# Residue replacements in a minibinder against a fungal thioredoxin domain-containing protein

The target is a thioredoxin domain-containing protein from Agaricomycetes: MPLYTASSPLEFSSWKDVQEKFVIFYASRDREGKMWCPDCRDVEDTVERTFAGADAPPALIIYVGQKPEWKAASNHFRDAPWYIEAIPTIVRVKDATEDARLVEGDIVSQLASFVK

The starting design is a 71-residue minibinder: QQASNNANGKRRHINKMTPEQYQEYMRQFREFFNLRQQLMAVKKKGSGGKYKKRAEEEEAQIAAKKAKHHQ

Folding the sequences together gives this model.
């Protein structure tokens, strides 16, 4: 499956540093591997199923921090050039720029169309 | 020289992280987060001081991007 996870939150300074076609912003995980955000947990199976096939486009998971870090205005994913305001968020990247995004509840219903 | 600008030369991202890789990811995240939080705290503390203009400009740039889409 072409579903990857970012090795560092700092290796991306802009969308042109992203090779994958989709970027998935998730809550960070606890010691048991569970994301603190229920909405992120709700889309996990949909995301894995969508990116499971060898023909699926490549996607990159980025963890945005634990709950206090995400709620803070100083979280850099809330700032330029990312402007992430909700999690989970899935961004489609085209030509080194953001083309479109799906957020929260729209993901389960729209992801299949969004990745085509 | 083509590989020299490859901040993405490590584009081989691990599909699943080991516990050590995830710990390193979060260590870097918290380090950067703490630095940004410290910067924003200085902005609030120096609201009448010499750092006021820098902080206000930074905040205005962020707000302008969001507010223009909003307004």
């Amino acid at each position: 499956m072409p579903l990857y996870t970012a090795s560092s939150p700092l290796e991306f300074s802009s969308w042109k540093d992203v090779q994958e076609k989709f970027v998935i912003f998730y809550a960070s995980r606890d010691r048991e591997g569970k994301m603190w955000c229920p909405d992120c947990r709700d889309v996990e199976d949909t995301v894995e199923r969508t990116f499971a096939g060898a023909d699926a486009p490549p996607a990159l998971i980025i963890y945005v921090g634990q709950k206090p870090e995400w709620k803070a205005a100083s979280n850099h994913f809330r700032d330029a050039p990312w402007y992430i305001e909700a999690i989970p968020t899935i961004v489609r990247v085209k030509d080194a720029t953001e083309d479109a995004r799906l957020v929260e509840g729209d993901i389960v219903s729209q992801l299949a169309s969004f990745v085509k | 020289q083509q590989a020299s600008n490859n901040a993405n030369g490590k584009r081989r991202h691990i599909n699943k992280m080991t516990p050590e890789q995830y710990q390193e990811y979060m260590r870097q995240f918290r380090e950067f987060f703490n630095l940004r939080q410290q910067l924003m705290a200085v902005k609030k503390k120096g609201s009448g001081g010499k750092y006021k203009k820098r902080a206000e400009e930074e905040e205005a740039q962020i707000a302008a991007k969001k507010a223009k889409h909003h307004q």

The site is built mostly from loops. The binder's first helix lies across target residues A6 to L10 and Y63 to G65, reaching S28 and R29 at one end and the stretch from E69 to D79 at the other. The binder's N-terminal loop runs beside the target strand L3 to T5.

Nothing here has been assayed; all structures and effects on binding are computed predictions. Each mutant is made from the running best, initially the starting design.

## Y25L and F33Y

In the first helix, Y25 lies against target A6 to P9 and Y63, hydrogen bonding to the Y63 backbone, while F33 meets target E69, A72 and N75. Predicted binding under these replacements is impaired, and no reliable pose emerges. Leucine lacks both ring and hydroxyl, a plausible cost, but F33Y may contribute.

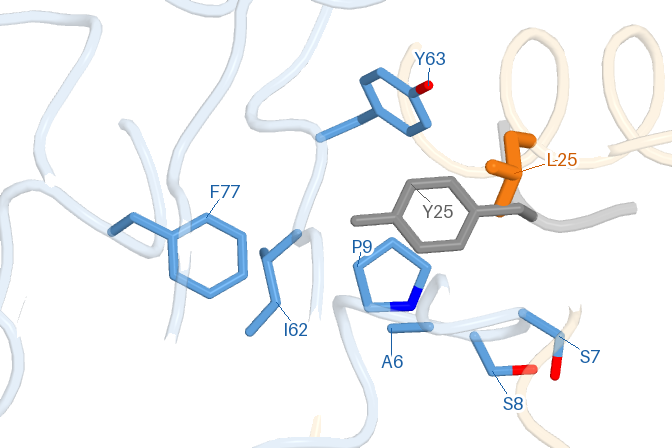
Y25L beside target P9 and Y63, with the old side chain gray, the new one orange and target residues blue. Dashes in these pictures mark polar contacts in a single prediction; only those that persist from model to model count as bonds in the text.

## R11K and F29L

Loop residue R11 has no steady partner, whereas F29 sits among target P9, V64, G65, E69 and F77. When the pair is modeled, the complex is destabilized and its geometry uncertain. The likelier cause is F29L, since leucine, though hydrophobic, cannot reproduce a broad aromatic face.

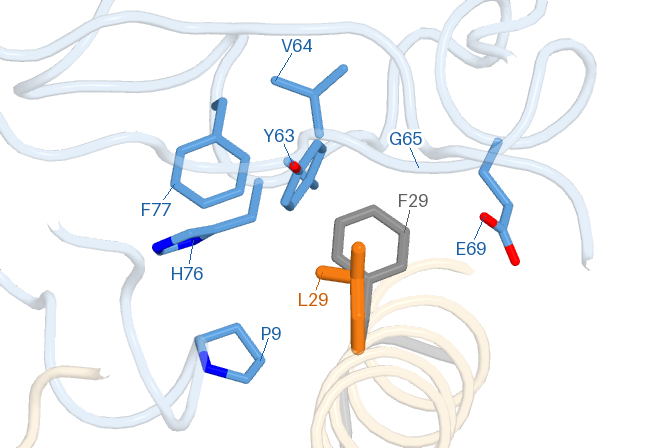
F29L among target P9, V64, G65 and F77.

## R30E and F33E

In the first helix, R30 grazes target E69, and F33 rests on it and on target A72 and N75. This mutant is predicted to perform worse than the running best. There is no trustworthy pose, but glutamates near E69 could be repelled, and the phenyl ring's packing is forfeited.

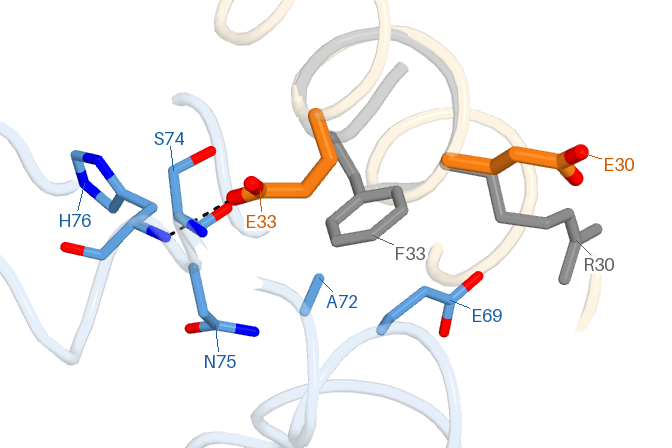
F33E and R30E near target E69, A72 and N75.

## H13E and Y22F

Loop residue H13 brushes target Y4 to S7. Y22, in the first helix, contacts target R29 and Y63 and hydrogen bonds to the R29 backbone. The prediction reads as a probably neutral change, and neither replacement is kept. E13 finds no steady partner, while F22 lies against target S28, R29 and Y63, suggesting that the hydroxyl is dispensable here.

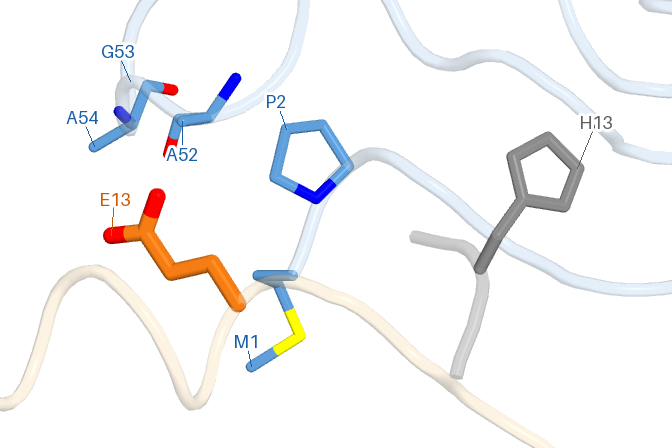
H13E, with the old binder laid onto the new pose and target M1, P2 and A52 to A54 drawn.

## R36K and I62V

Binder R36 forms a salt bridge with target D79, hydrogen bonds to the S74 backbone and leans on H76. Binder I62, in the second helix, has no lasting contact. Given these replacements, expected binding is unaltered, so the starting design stays. K36 keeps both polar interactions, which probably explains why lysine serves, and binder I14 gains a backbone hydrogen bond to target T5.

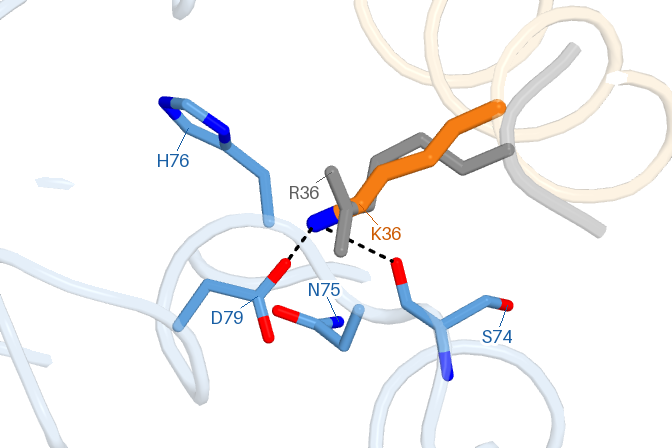
R36K beside target S74, H76 and D79.

## K65L and K66E

Both lysines lie in the second helix, without steady target contacts. Swapped into the running best, the pair boosts predicted binding and is carried forward. L65 and E66 only graze target L10. Elsewhere, binder H13 gains a hydrogen bond to target E20, M17 meets target S7, and N15 trades its bond to target T5 for packing against Y4. Leucine may suit the nonpolar L10 better than lysine does, but neither replacement is tested alone.

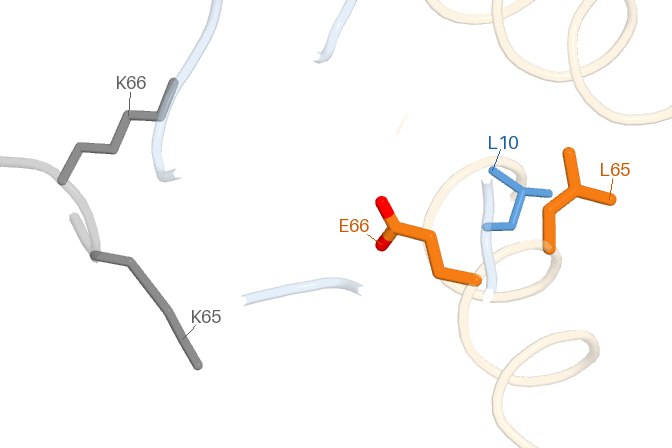
K65L and K66E near target L10, with the old binder laid onto the new pose.

## Q28S and E66Y

Q28, in the first helix, hydrogen bonds to target S8 and touches P9; E66 skims target L10. Predicted binding is preserved, and the mutant is set aside. Binder S28 keeps only the P9 contact, while Y66 settles against target L10 and S13. Binder H69 gains a bond to target S8 as H13 and I14 lose their hydrogen bonds, so gains and losses may cancel.

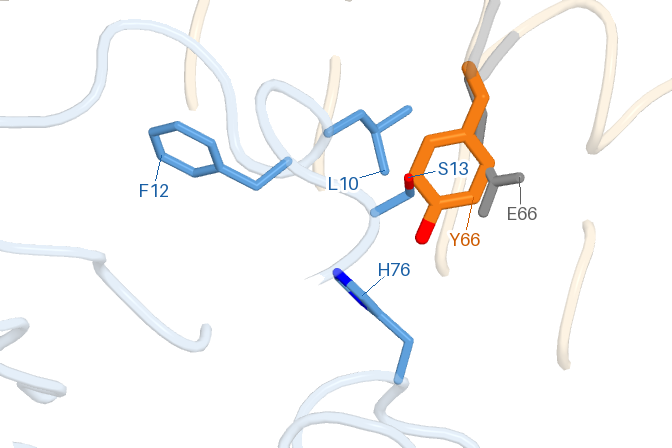
E66Y beside target L10 and S13.

## H13R and N15A

In the running best, H13 lies against target Y4, F12 and L60 and hydrogen bonds to E20; binder N15 also rests on Y4. When these replacements are modeled, the complex is about as stable as before, and neither is kept. R13 retains Y4 and forms a salt bridge with E20, plausibly an even exchange, while A15 makes only glancing contacts.

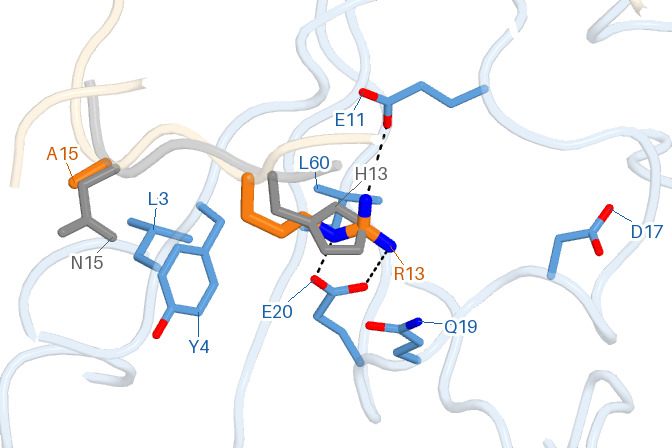
H13R and N15A near target L3, Y4 and E20.

## F29A and F32P

F29 occupies the patch around target P9 and F77, and F32, a turn along the helix, covers target L10 and H76. The mutant is predicted to perform far worse than the running best and cannot be placed reliably. Both rings are gone, and proline may also distort the helix; these effects cannot be separated.

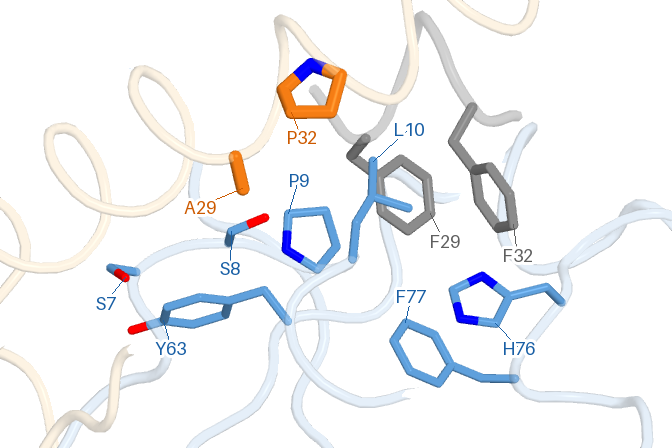
F29A and F32P laid onto the earlier pose, near target P9, L10, H76 and F77.

## H13Q and N15A

H13 and N15 share target Y4, and the histidine also bonds to target E20. The computed verdict is probably neutral, leaving the running best in place. Q13 only skims the target, A15 hydrogen bonds through its backbone to target T5, and binder M17 shifts from target S7 to Y63. The loop seems able to settle in several comparable ways.

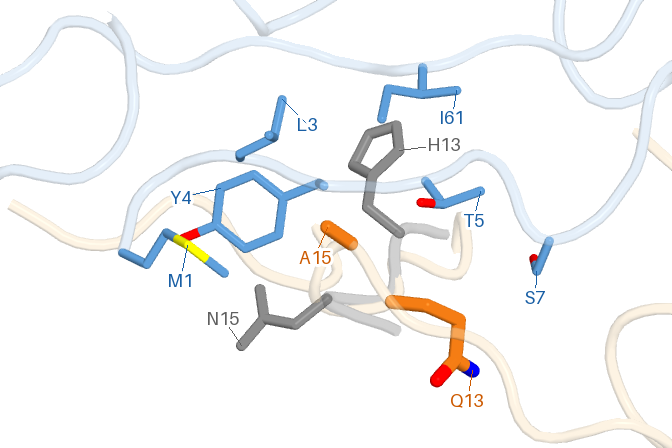
H13Q and N15A near target L3 to T5, with the old binder laid onto the new pose.

## H13Y and I14P

H13 sits by target Y4 and E20, while I14 pairs backbone to backbone with target T5. Given this pair, the model expects similar binding, and it is not adopted. Proline has no amide hydrogen to donate and hardly touches the strand, but Y13 takes over the T5 pairing. New contacts from binder K10 to R12 may also compensate.

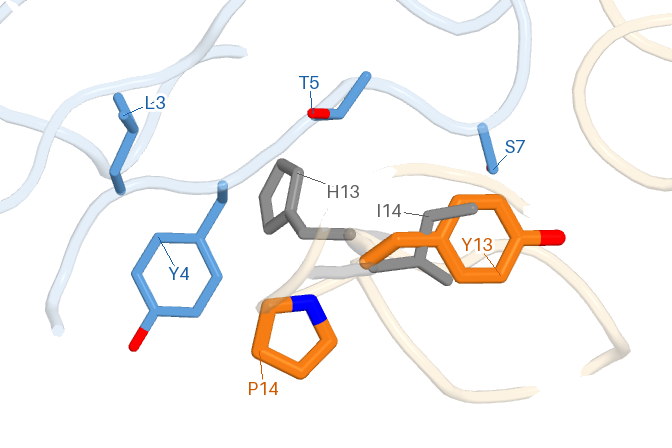
H13Y and I14P near target Y4, T5 and S7, with the old binder laid onto the new pose.

## S4I and F29Q

Near the binder's N-terminus, S4 grazes target Y4; F29 nestles against target P9, V64 and F77. Introduced into the running best, these replacements severely impair predicted binding, leaving no dependable pose. A polar amide probably suits this largely nonpolar patch poorly, though S4I cannot be excluded.

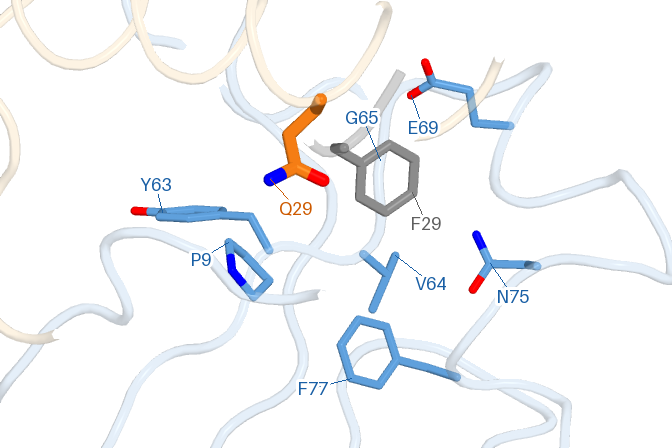
F29Q among target P9, V64, E69 and F77.

## G9A and N15A

In the binder's loop, G9 has no regular partner and N15 touches target Y4. Computed binding under the two alanines is preserved, and the running best stands. A9 stays free and A15 brushes the strand. Every mutant carrying N15A comes out about level, which suggests the asparagine adds little.

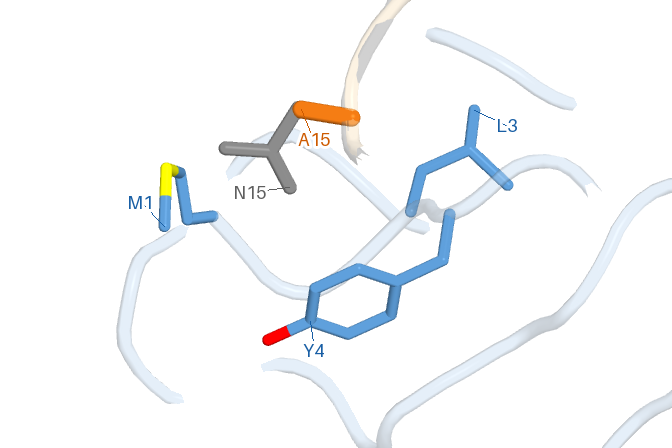
N15A beside target M1, L3 and Y4.

## Q2F and Y25R

Binder Q2 makes no steady contact, while Y25 spans target A6 to P9 and bonds to the Y63 backbone. When the pair is modeled, the complex is strongly destabilized, with no clear pose. Flexible, charged arginine is presumably a poor substitute for a flat ring against this loop.

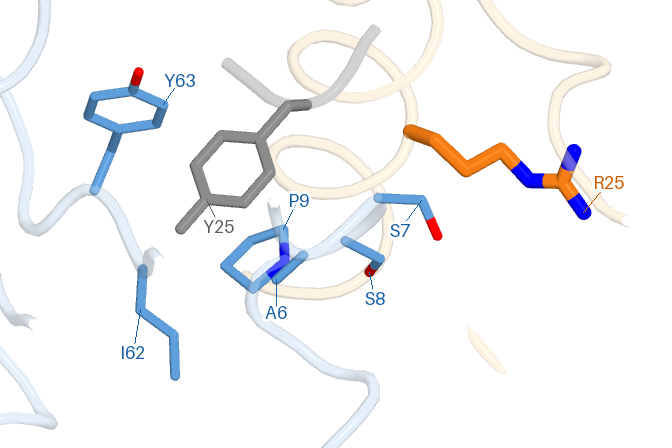
Y25R laid onto the earlier pose, beside target A6 to P9 and Y63.

## A3Q and Y25F

Binder A3 has no lasting contact; Y25F keeps the ring that lies on target P9 but removes the hydroxyl that bonds to Y63. The mutant is predicted to perform worse than the running best, and its placement is uncertain. Unless A3Q is responsible, the hydroxyl matters here in a way it does not at binder position 22.

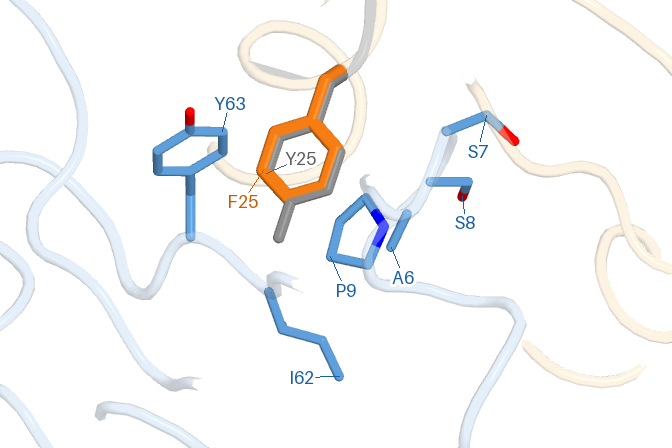
Y25F beside target A6 to P9 and Y63.

## A3V and E58L

Neither A3, in the N-terminal loop, nor E58, in the second helix, holds a steady target contact. The prediction marks this as probably a far better binder, and it becomes the running best. V3 and L58 likewise stay off the target. At the binder's C-terminus, H70 leaves target E11 and hydrogen bonds to D17, while Q71 pairs with the E11 backbone. The contacts do not explain how the replacements produce so large a gain; the effect may be indirect.

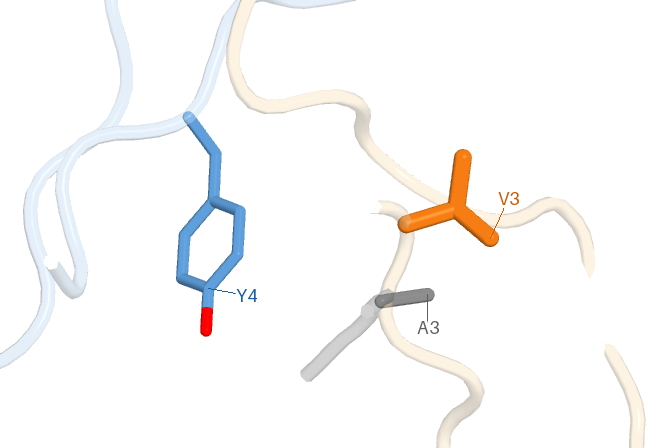
A3V, with target Y4 drawn.

## Q28M and M40L

In the first helix, Q28 bonds to target S8 and touches P9, and M40 rests on target A73 and S74. Swapped into the running best, the pair impairs predicted binding and is dropped. M28 lies against S8 and P9 without the hydrogen bond, and L40 scarcely reaches S74. Binder Q71 also loses its backbone pairing. Together these losses probably outweigh new packing between binder L65 and target L10.

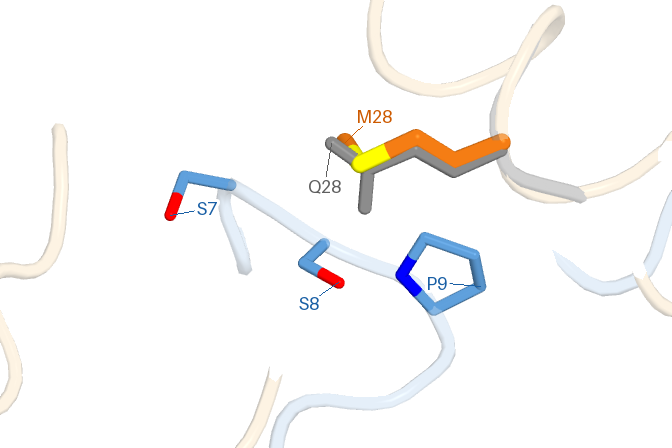
Q28M beside target S7, S8 and P9.

## What this target wants from a binder

The best design carries A3V, E58L, K65L and K66E and is predicted to bind far better than the start: QQVSNNANGKRRHINKMTPEQYQEYMRQFREFFNLRQQLMAVKKKGSGGKYKKRAEELEAQIAALEAKHHQ

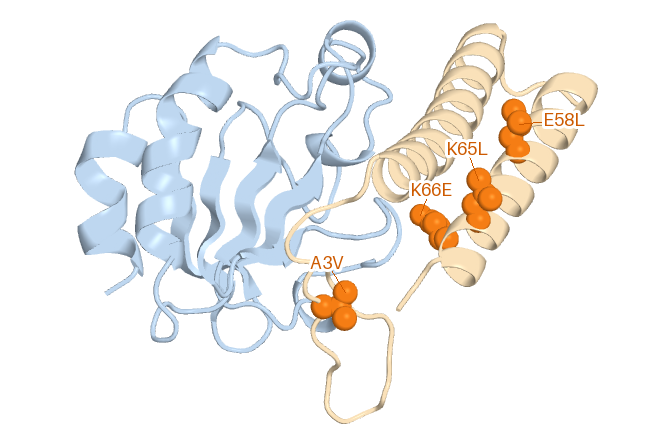
The final complex, with the target pale blue, the binder pale orange and side chains that differ from the start as orange spheres.

The predictions favor an aromatic face on the binder's first helix: tyrosine at 25, for packing and a hydrogen bond to target Y63, and phenylalanine at 29, against target P9, V64 and F77. Phenylalanines at 32 and 33 extend that face, though neither is varied alone. Around them, position 22 accepts either tyrosine or phenylalanine, position 36 accepts arginine or lysine opposite target D79, and Q28 with M40 is preferred to the alternative pair tried.

The binder's loop at 13 to 15 tolerates varied side chains, and the predicted gains come from paired replacements outside the first helix. The predictions argue against smaller or nonaromatic residues at 25 and 29, removing the Y25 hydroxyl, placing acids near target E69, and putting proline in the binding helix.